User: A tyrosine juts from a helix in this site on a PRD domain-containing protein from Leuconostoc mesenteroides. How does an 80-residue minibinder fit around it?

Target: MTQLIESALTLIRHDLLPDIDSSNLNYQRLIVHLRFFVDRLLDESHIQKGENSFDNVMSQHLSESLQKRYTSSYQCAQRVINYFEKQTKQKTGVNEQVYLTMHLQRIVDSSI

Starting binder: SDIEDIQIIVLLRFPDLSPDLFLLLLRVVQKIYEKAEDDDDDDDDDEDAVEEVIDEIEELFEKGDDEEDLEEAFKRLIDN

Predicted complex (target, then binder):
Amino acid sequence: MTQLIESALTLIRHDLLPDIDSSNLNYQRLIVHLRFFVDRLLDESHIQKGENSFDNVMSQHLSESLQKRYTSSYQCAQRVINYFEKQTKQKTGVNEQVYLTMHLQRIVDSSI
Amino acid sequence: SDIEDIQIIVLLRFPDLSPDLFLLLLRVVQKIYEKAEDDDDDDDDDEDAVEEVIDEIEELFEKGDDEEDLEEAFKRLIDN
Repeated sequence: MTQLIESALTLIRHDLLPDIDSSNLNYQRLIVHLRFFVDRLLDESHIQKGENSFDNVMSQHLSESLQKRYTSSYQCAQRVINYFEKQTKQKTGVNEQVYLTMHLQRIVDSSI
Repeated sequence: SDIEDIQIIVLLRFPDLSPDLFLLLLRVVQKIYEKAEDDDDDDDDDEDAVEEVIDEIEELFEKGDDEEDLEEAFKRLIDN
């Protein structure tokens, strides 16, 4: 758990938020989100249920729009997700891509 | 599309939600937008559909500070 979160934070600082540090409230919120993300990824029944309960077509369209509109946040989220998938040997759905991209973009917008 | 644009605006503007509420909110936005397009009043202004969605979402967040209250409100809208 701790190593996954630290590696994800390193990716995010390198790709998207180089000035974010432990004194920033958004940094603490990001850590909490990443921990919940890893917990969902390790809970096989939760991931399967979430994917089944959401319209993948709607999420796919939104994901494509985010890729065009917020390319940097989208690419950063994709790298974090790819890292988590490799380390846990679990797969995520498009819902998690959308969720993480939006969360990262909200931090970008608030950091101005 | 217009629905995706509205979904993005809502997600960036309103409080950070749990993953389950996040997904429900996406469906709520879609439902409200579809109702706004299906408005049976002919003197409606099409540009106002976006404002109607935003205003209705604002009311939901004003009424429910608790995630359980928001979840119930979101599910009611989806089921209508």

Model: That tyrosine, target Y99, meets P19 and F22 on the binder's second helix. The binder's first helix covers target L62, L66, Y70 and M102, and the connecting loop reaches target R106. Structures and outcomes are computed rather than measured, with each effect drawn from how the modelled interfaces compare. Each round is judged against the reference, the best design so far.

User: What do L17A and Q30E do? Binder L17 hydrogen-bonds through its backbone to target Y99, and Q30 grazes target M58.

Model: The variant ranks far lower, and the prediction cannot place it reliably. Alanine may loosen the loop, or glutamate may suit its nonpolar neighbour poorly, but the effects cannot be separated.

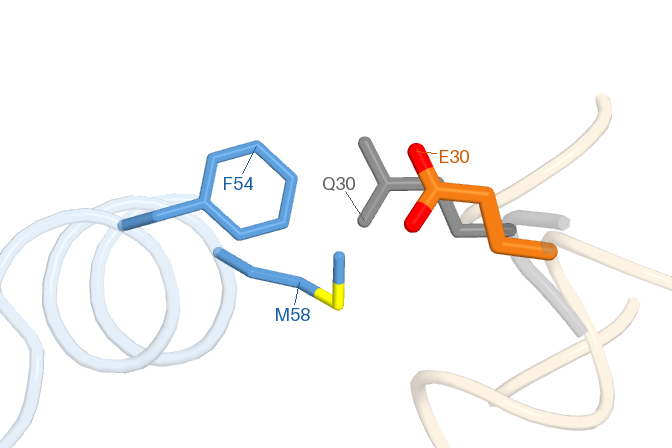
Q30E beside target F54 and M58, with the old side chain gray, the new one orange and target residues blue. In every panel, a dashed line is a polar contact in that particular model; the text follows the consensus of the predictions, so the two can differ.

User: And I9L? Binder I9 has no consistent target contact.

Model: Predicted affinity is about the same, so the starting design stays. Leucine also makes no lasting contact, and binder I8 slips off target R69 without evident cost.

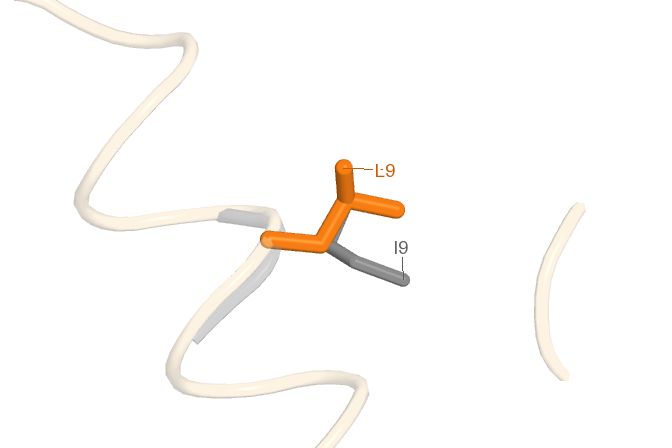
I9L, with no target residue near enough to draw.

User: What about I3L with P19F? Binder I3 is off the interface, while P19 rests against target R40 and Y99.

Model: Predicted affinity increases, and both substitutions enter the reference. F19 keeps those partners, adds target N95 and E96, and forms a backbone hydrogen bond to Y99. Binder F22 also reaches N95. The broad ring plausibly covers more surface than proline, though neither substitution is tested alone.

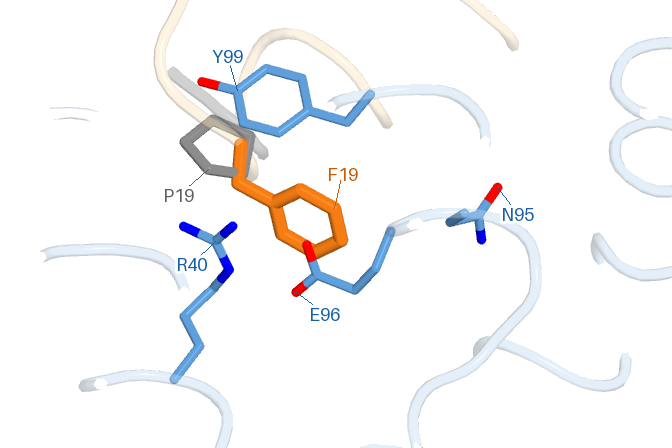
P19F among target R40, N95, E96 and Y99.

User: How does E4I fare? Binder E4 lies against target H61 and L62.

Model: It ranks about level and is not kept. Isoleucine touches the same residues, suggesting that the charge is dispensable. Elsewhere, binder I8 loses target Y70, and binder L26 loses target L62.

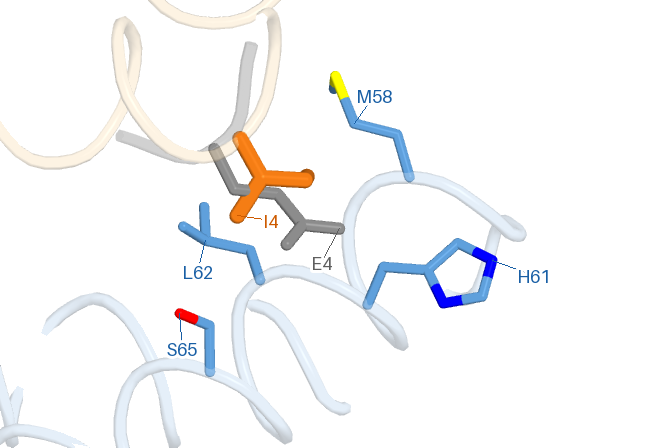
E4I near target M58, H61, L62 and S65.

User: And L17V, where the binder's backbone bonds to target Y99?

Model: This design is predicted to bind more tightly and becomes the reference. The Y99 bond persists, and binder F14 regains the backbone hydrogen bond to target R106 seen at the start. Valine branches close to the backbone, so it may help by steadying the loop.

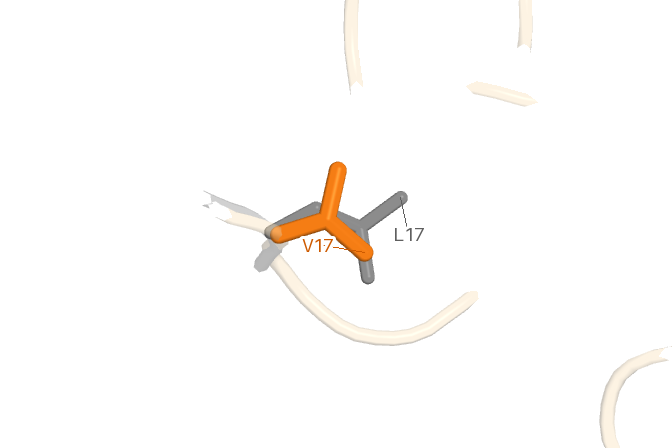
L17V, with no target residue within drawing range.

User: What does F22H do? Binder F22 nestles against target N95, V98 and Y99.

Model: It is inferior by the score. Histidine retains only Y99. Binder P15 and D16 gain contacts with target R29, but L12 and F14 lose theirs with target R106. The smaller, more polar ring probably fills this patch less well.

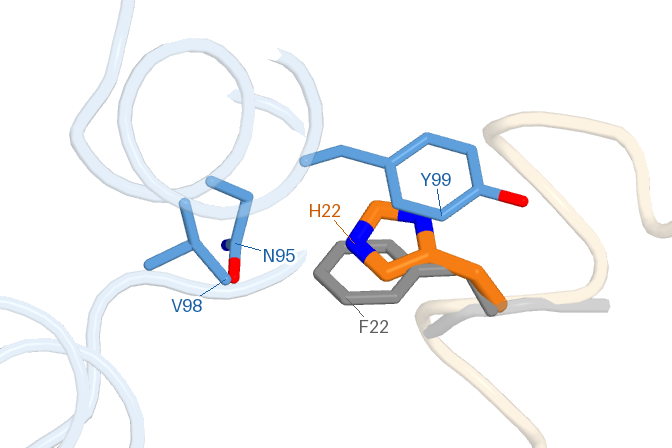
F22H facing target N95, V98 and Y99.

User: How about L3V with D16G? In the reference, binder L3 now touches target M58, and D16 brushes target H33, H103 and R106.

Model: Predicted affinity decreases. Neither new residue holds a target contact, and F14's bond to target R106 disappears. Valine may be too short, or glycine may leave the loop too flexible.

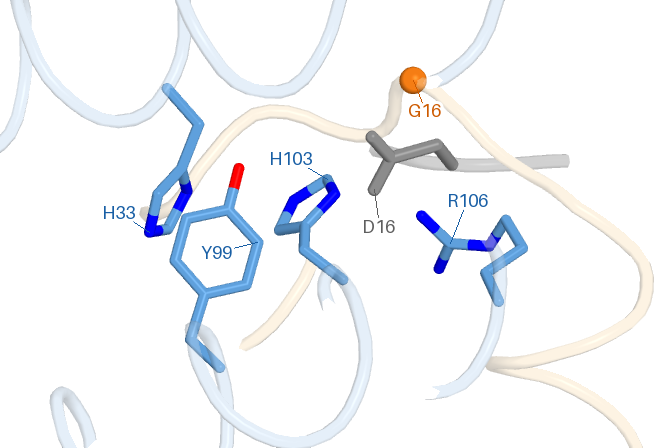
D16G near target H33, Y99, H103 and R106.

User: And V17L with Q30D? Binder V17 bonds to target Y99 through its backbone, and Q30 leans on target M58.

Model: The pair is expected to be a weaker binder. L17 keeps the Y99 bond and D30 touches target F54 and M58, but F14 again loses target R106. Undoing the helpful valine could suffice to explain this, although a carboxylate beside nonpolar residues may also cost something.

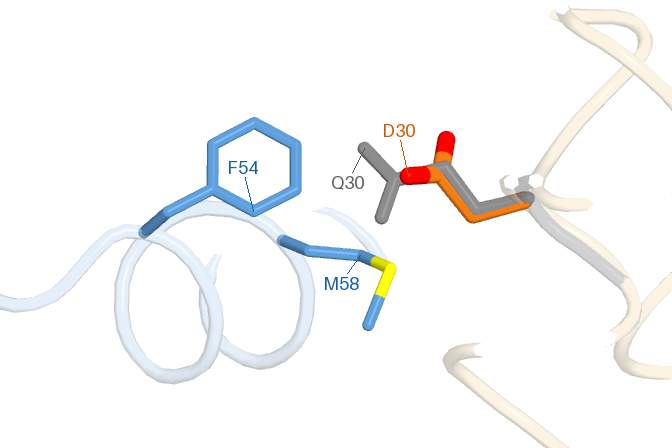
Q30D beside target F54 and M58.

User: What if E4I and F22H come together? Binder E4 meets target H61 and L62, and F22 meets target N95, V98 and Y99.

Model: The combination ranks lower. I4 keeps its partners, while H22 again holds only Y99. Given their separate rounds, histidine is the likely cause.

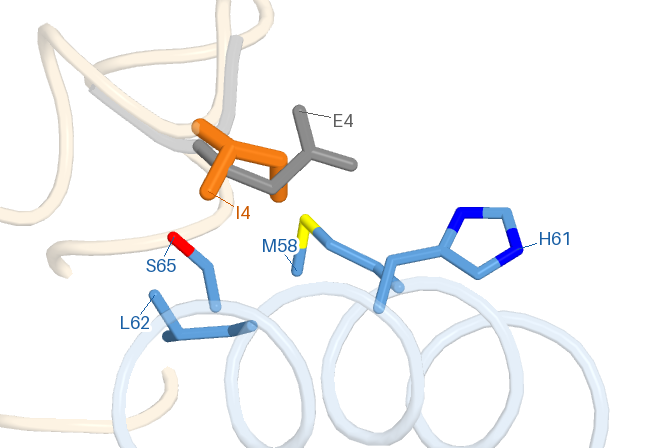
E4I alongside target M58, H61, L62 and S65.

User: And L11Y? Binder L11 sits on target M102, with its backbone bonded to target R106.

Model: The variant is predicted to bind more weakly. Tyrosine keeps both contacts and adds target Y99, but binder L12 loses M102 and binder F22 loses target N95. The bulky ring may push its neighbours out of place.

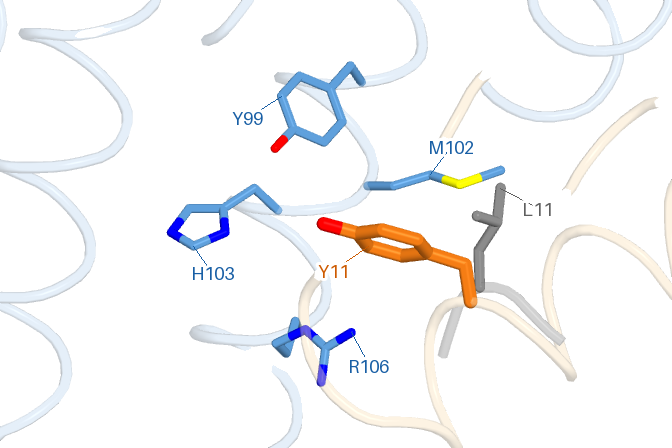
L11Y among target Y99, M102, H103 and R106.

User: What about I9L, S18N, Q30N and D48E? Binder S18 skims target Y99, Q30 rests on target M58, and the others lie off the interface.

Model: Together they are superior by the score, and all are carried forward. Their contacts are essentially unchanged, so they do not explain the gain, and no single substitution can take the credit.

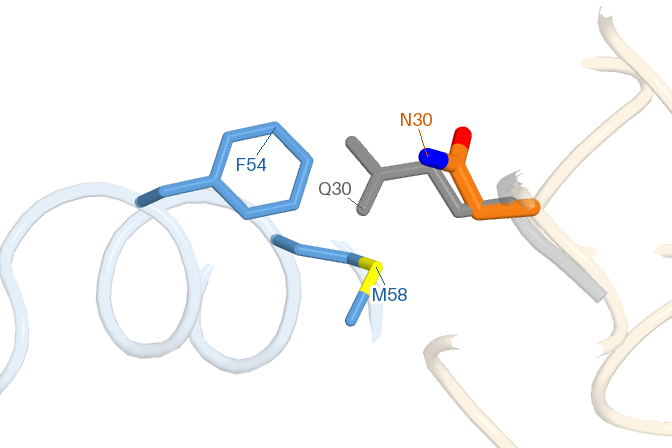
Q30N beside target F54 and M58.

User: And D40G, in a binder loop that does not engage the target?

Model: The ranking hardly moves, and the reference stands. Glycine stays off the interface too, which probably explains the indifference.

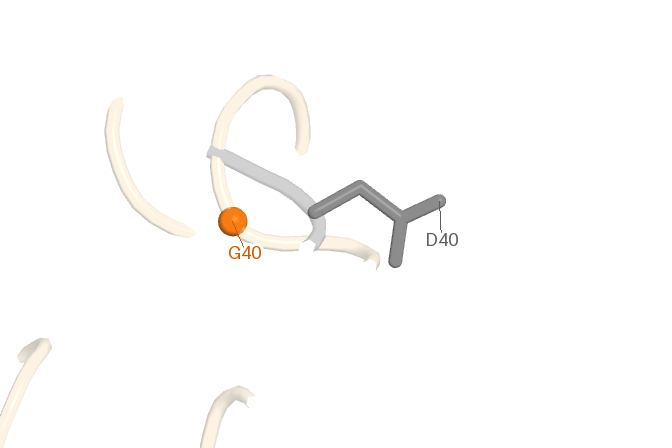
D40G, with no target residue close enough to show.

User: How do L12V and F14Q fare? Binder L12 presses on target M102 and R106, and both positions make backbone hydrogen bonds to R106.

Model: Predicted affinity decreases sharply, and no dependable bound arrangement emerges. These side chains may position the backbone that receives R106, but their separate roles are unresolved.

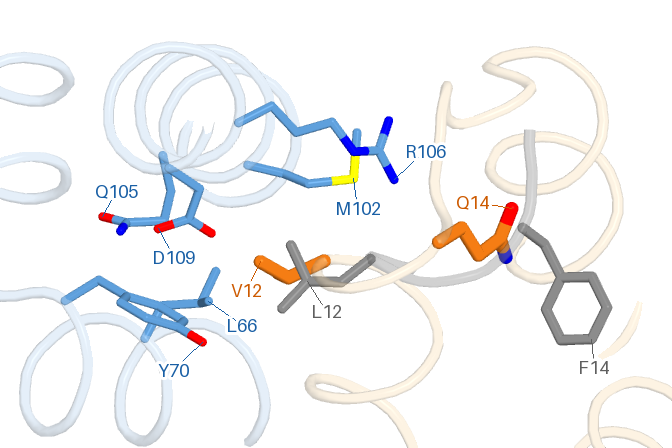
L12V and F14Q near target L66, Y70, M102, Q105, R106 and D109.

User: What about E4I, L11A, E47D and I57V? Binder E4 touches target H61, L62 and S65, and L11 engages target M102 and R106. The others, in the third helix, have no regular target partner.

Model: Predicted affinity holds roughly steady, and none is adopted. I4 loses S65, while A11 keeps M102 and the backbone bond to R106. Binder I8 and F22 gain M102, perhaps filling the vacated space and offsetting losses such as L12's bond to R106.

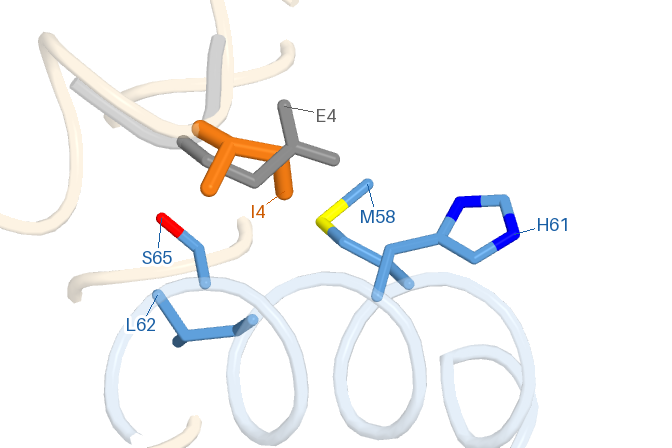
E4I next to target M58, H61, L62 and S65.

User: And R13L, F19E, F22L and L26F? Binder R13 grazes target R106, F19 and F22 flank target N95 and Y99, and L26 meets target L62.

Model: This variant is far inferior by the score, with no trustworthy placement on the target. Removing both rings around Y99 and introducing a charge there is a plausible cause, though the other substitutions may contribute.

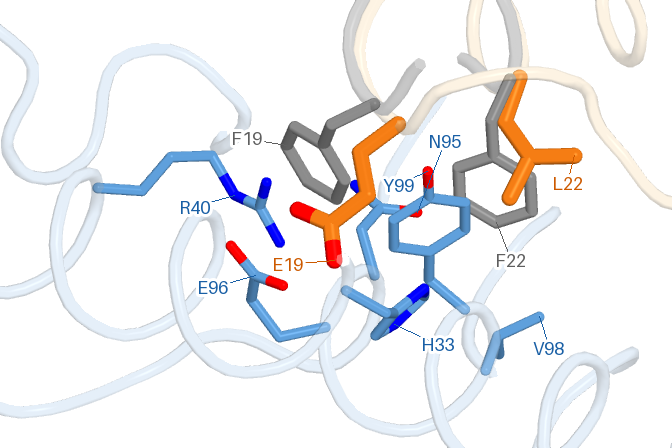
F19E and F22L laid onto the earlier design's pose, with target H33, R40, N95, E96, V98 and Y99.

User: What do E4D, I8L, F14M and L23M do? Binder E4 touches target H61, L62 and S65, and I8 touches target L62, L66, R69 and Y70. F14 bonds to target R106, and L23 meets target N95.

Model: The design is expected to be a much weaker binder. D4 only brushes its partners, and L8 trades R69 and Y70 for S65. M14 keeps its bond and M23 adds target D55, but binder L12 loses its bond to R106. Poorer seating of the first helix may be responsible, though no substitution is isolated.

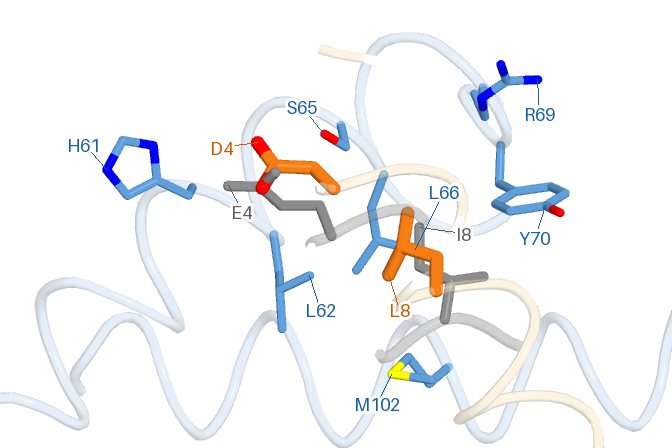
I8L and E4D against target H61, L62, S65, L66, R69, Y70 and M102.

User: Which design is best overall?

Model: The reference from round eleven ranks far higher than the start. It carries I3L, I9L, L17V, S18N, P19F, Q30N and D48E.

Final binder: SDLEDIQILVLLRFPDVNFDLFLLLLRVVNKIYEKAEDDDDDDDDDEEAVEEVIDEIEELFEKGDDEEDLEEAFKRLIDN

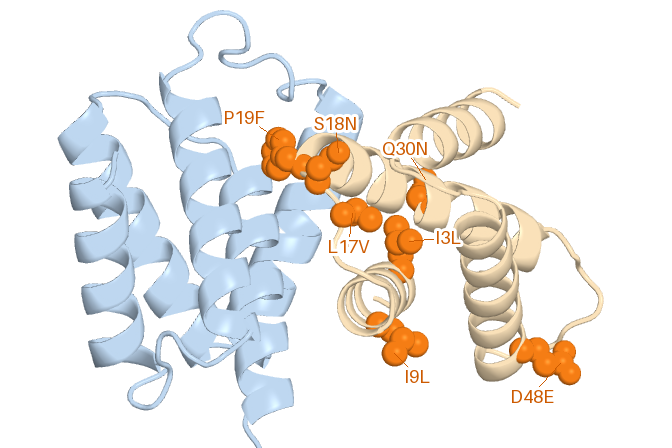
The final complex, with the target pale blue, the binder pale orange and side chains that differ from the start as orange spheres.

User: So what does this target want from a binder?

Model: The predictions favor phenylalanines at binder positions 19 and 22, around target N95 and Y99, and valine at 17, in a loop whose backbone bonds to target Y99 and R106. They also favor keeping hydrophobic I8 and L12 along target L62, L66, Y70 and M102, and a neutral amide at 30 beside target M58. The evidence is cleanest at 17 and 22, since the rest comes from combined substitutions. Position 4 accepts glutamate or isoleucine, and 11 accepts leucine or, apparently, alanine.

The predictions argue against histidine at 22 and tyrosine at 11. More tentatively, they disfavor acidic residues at 19 or 30, shorter side chains at 12 or 16, aspartate at 4 and alanine at 17.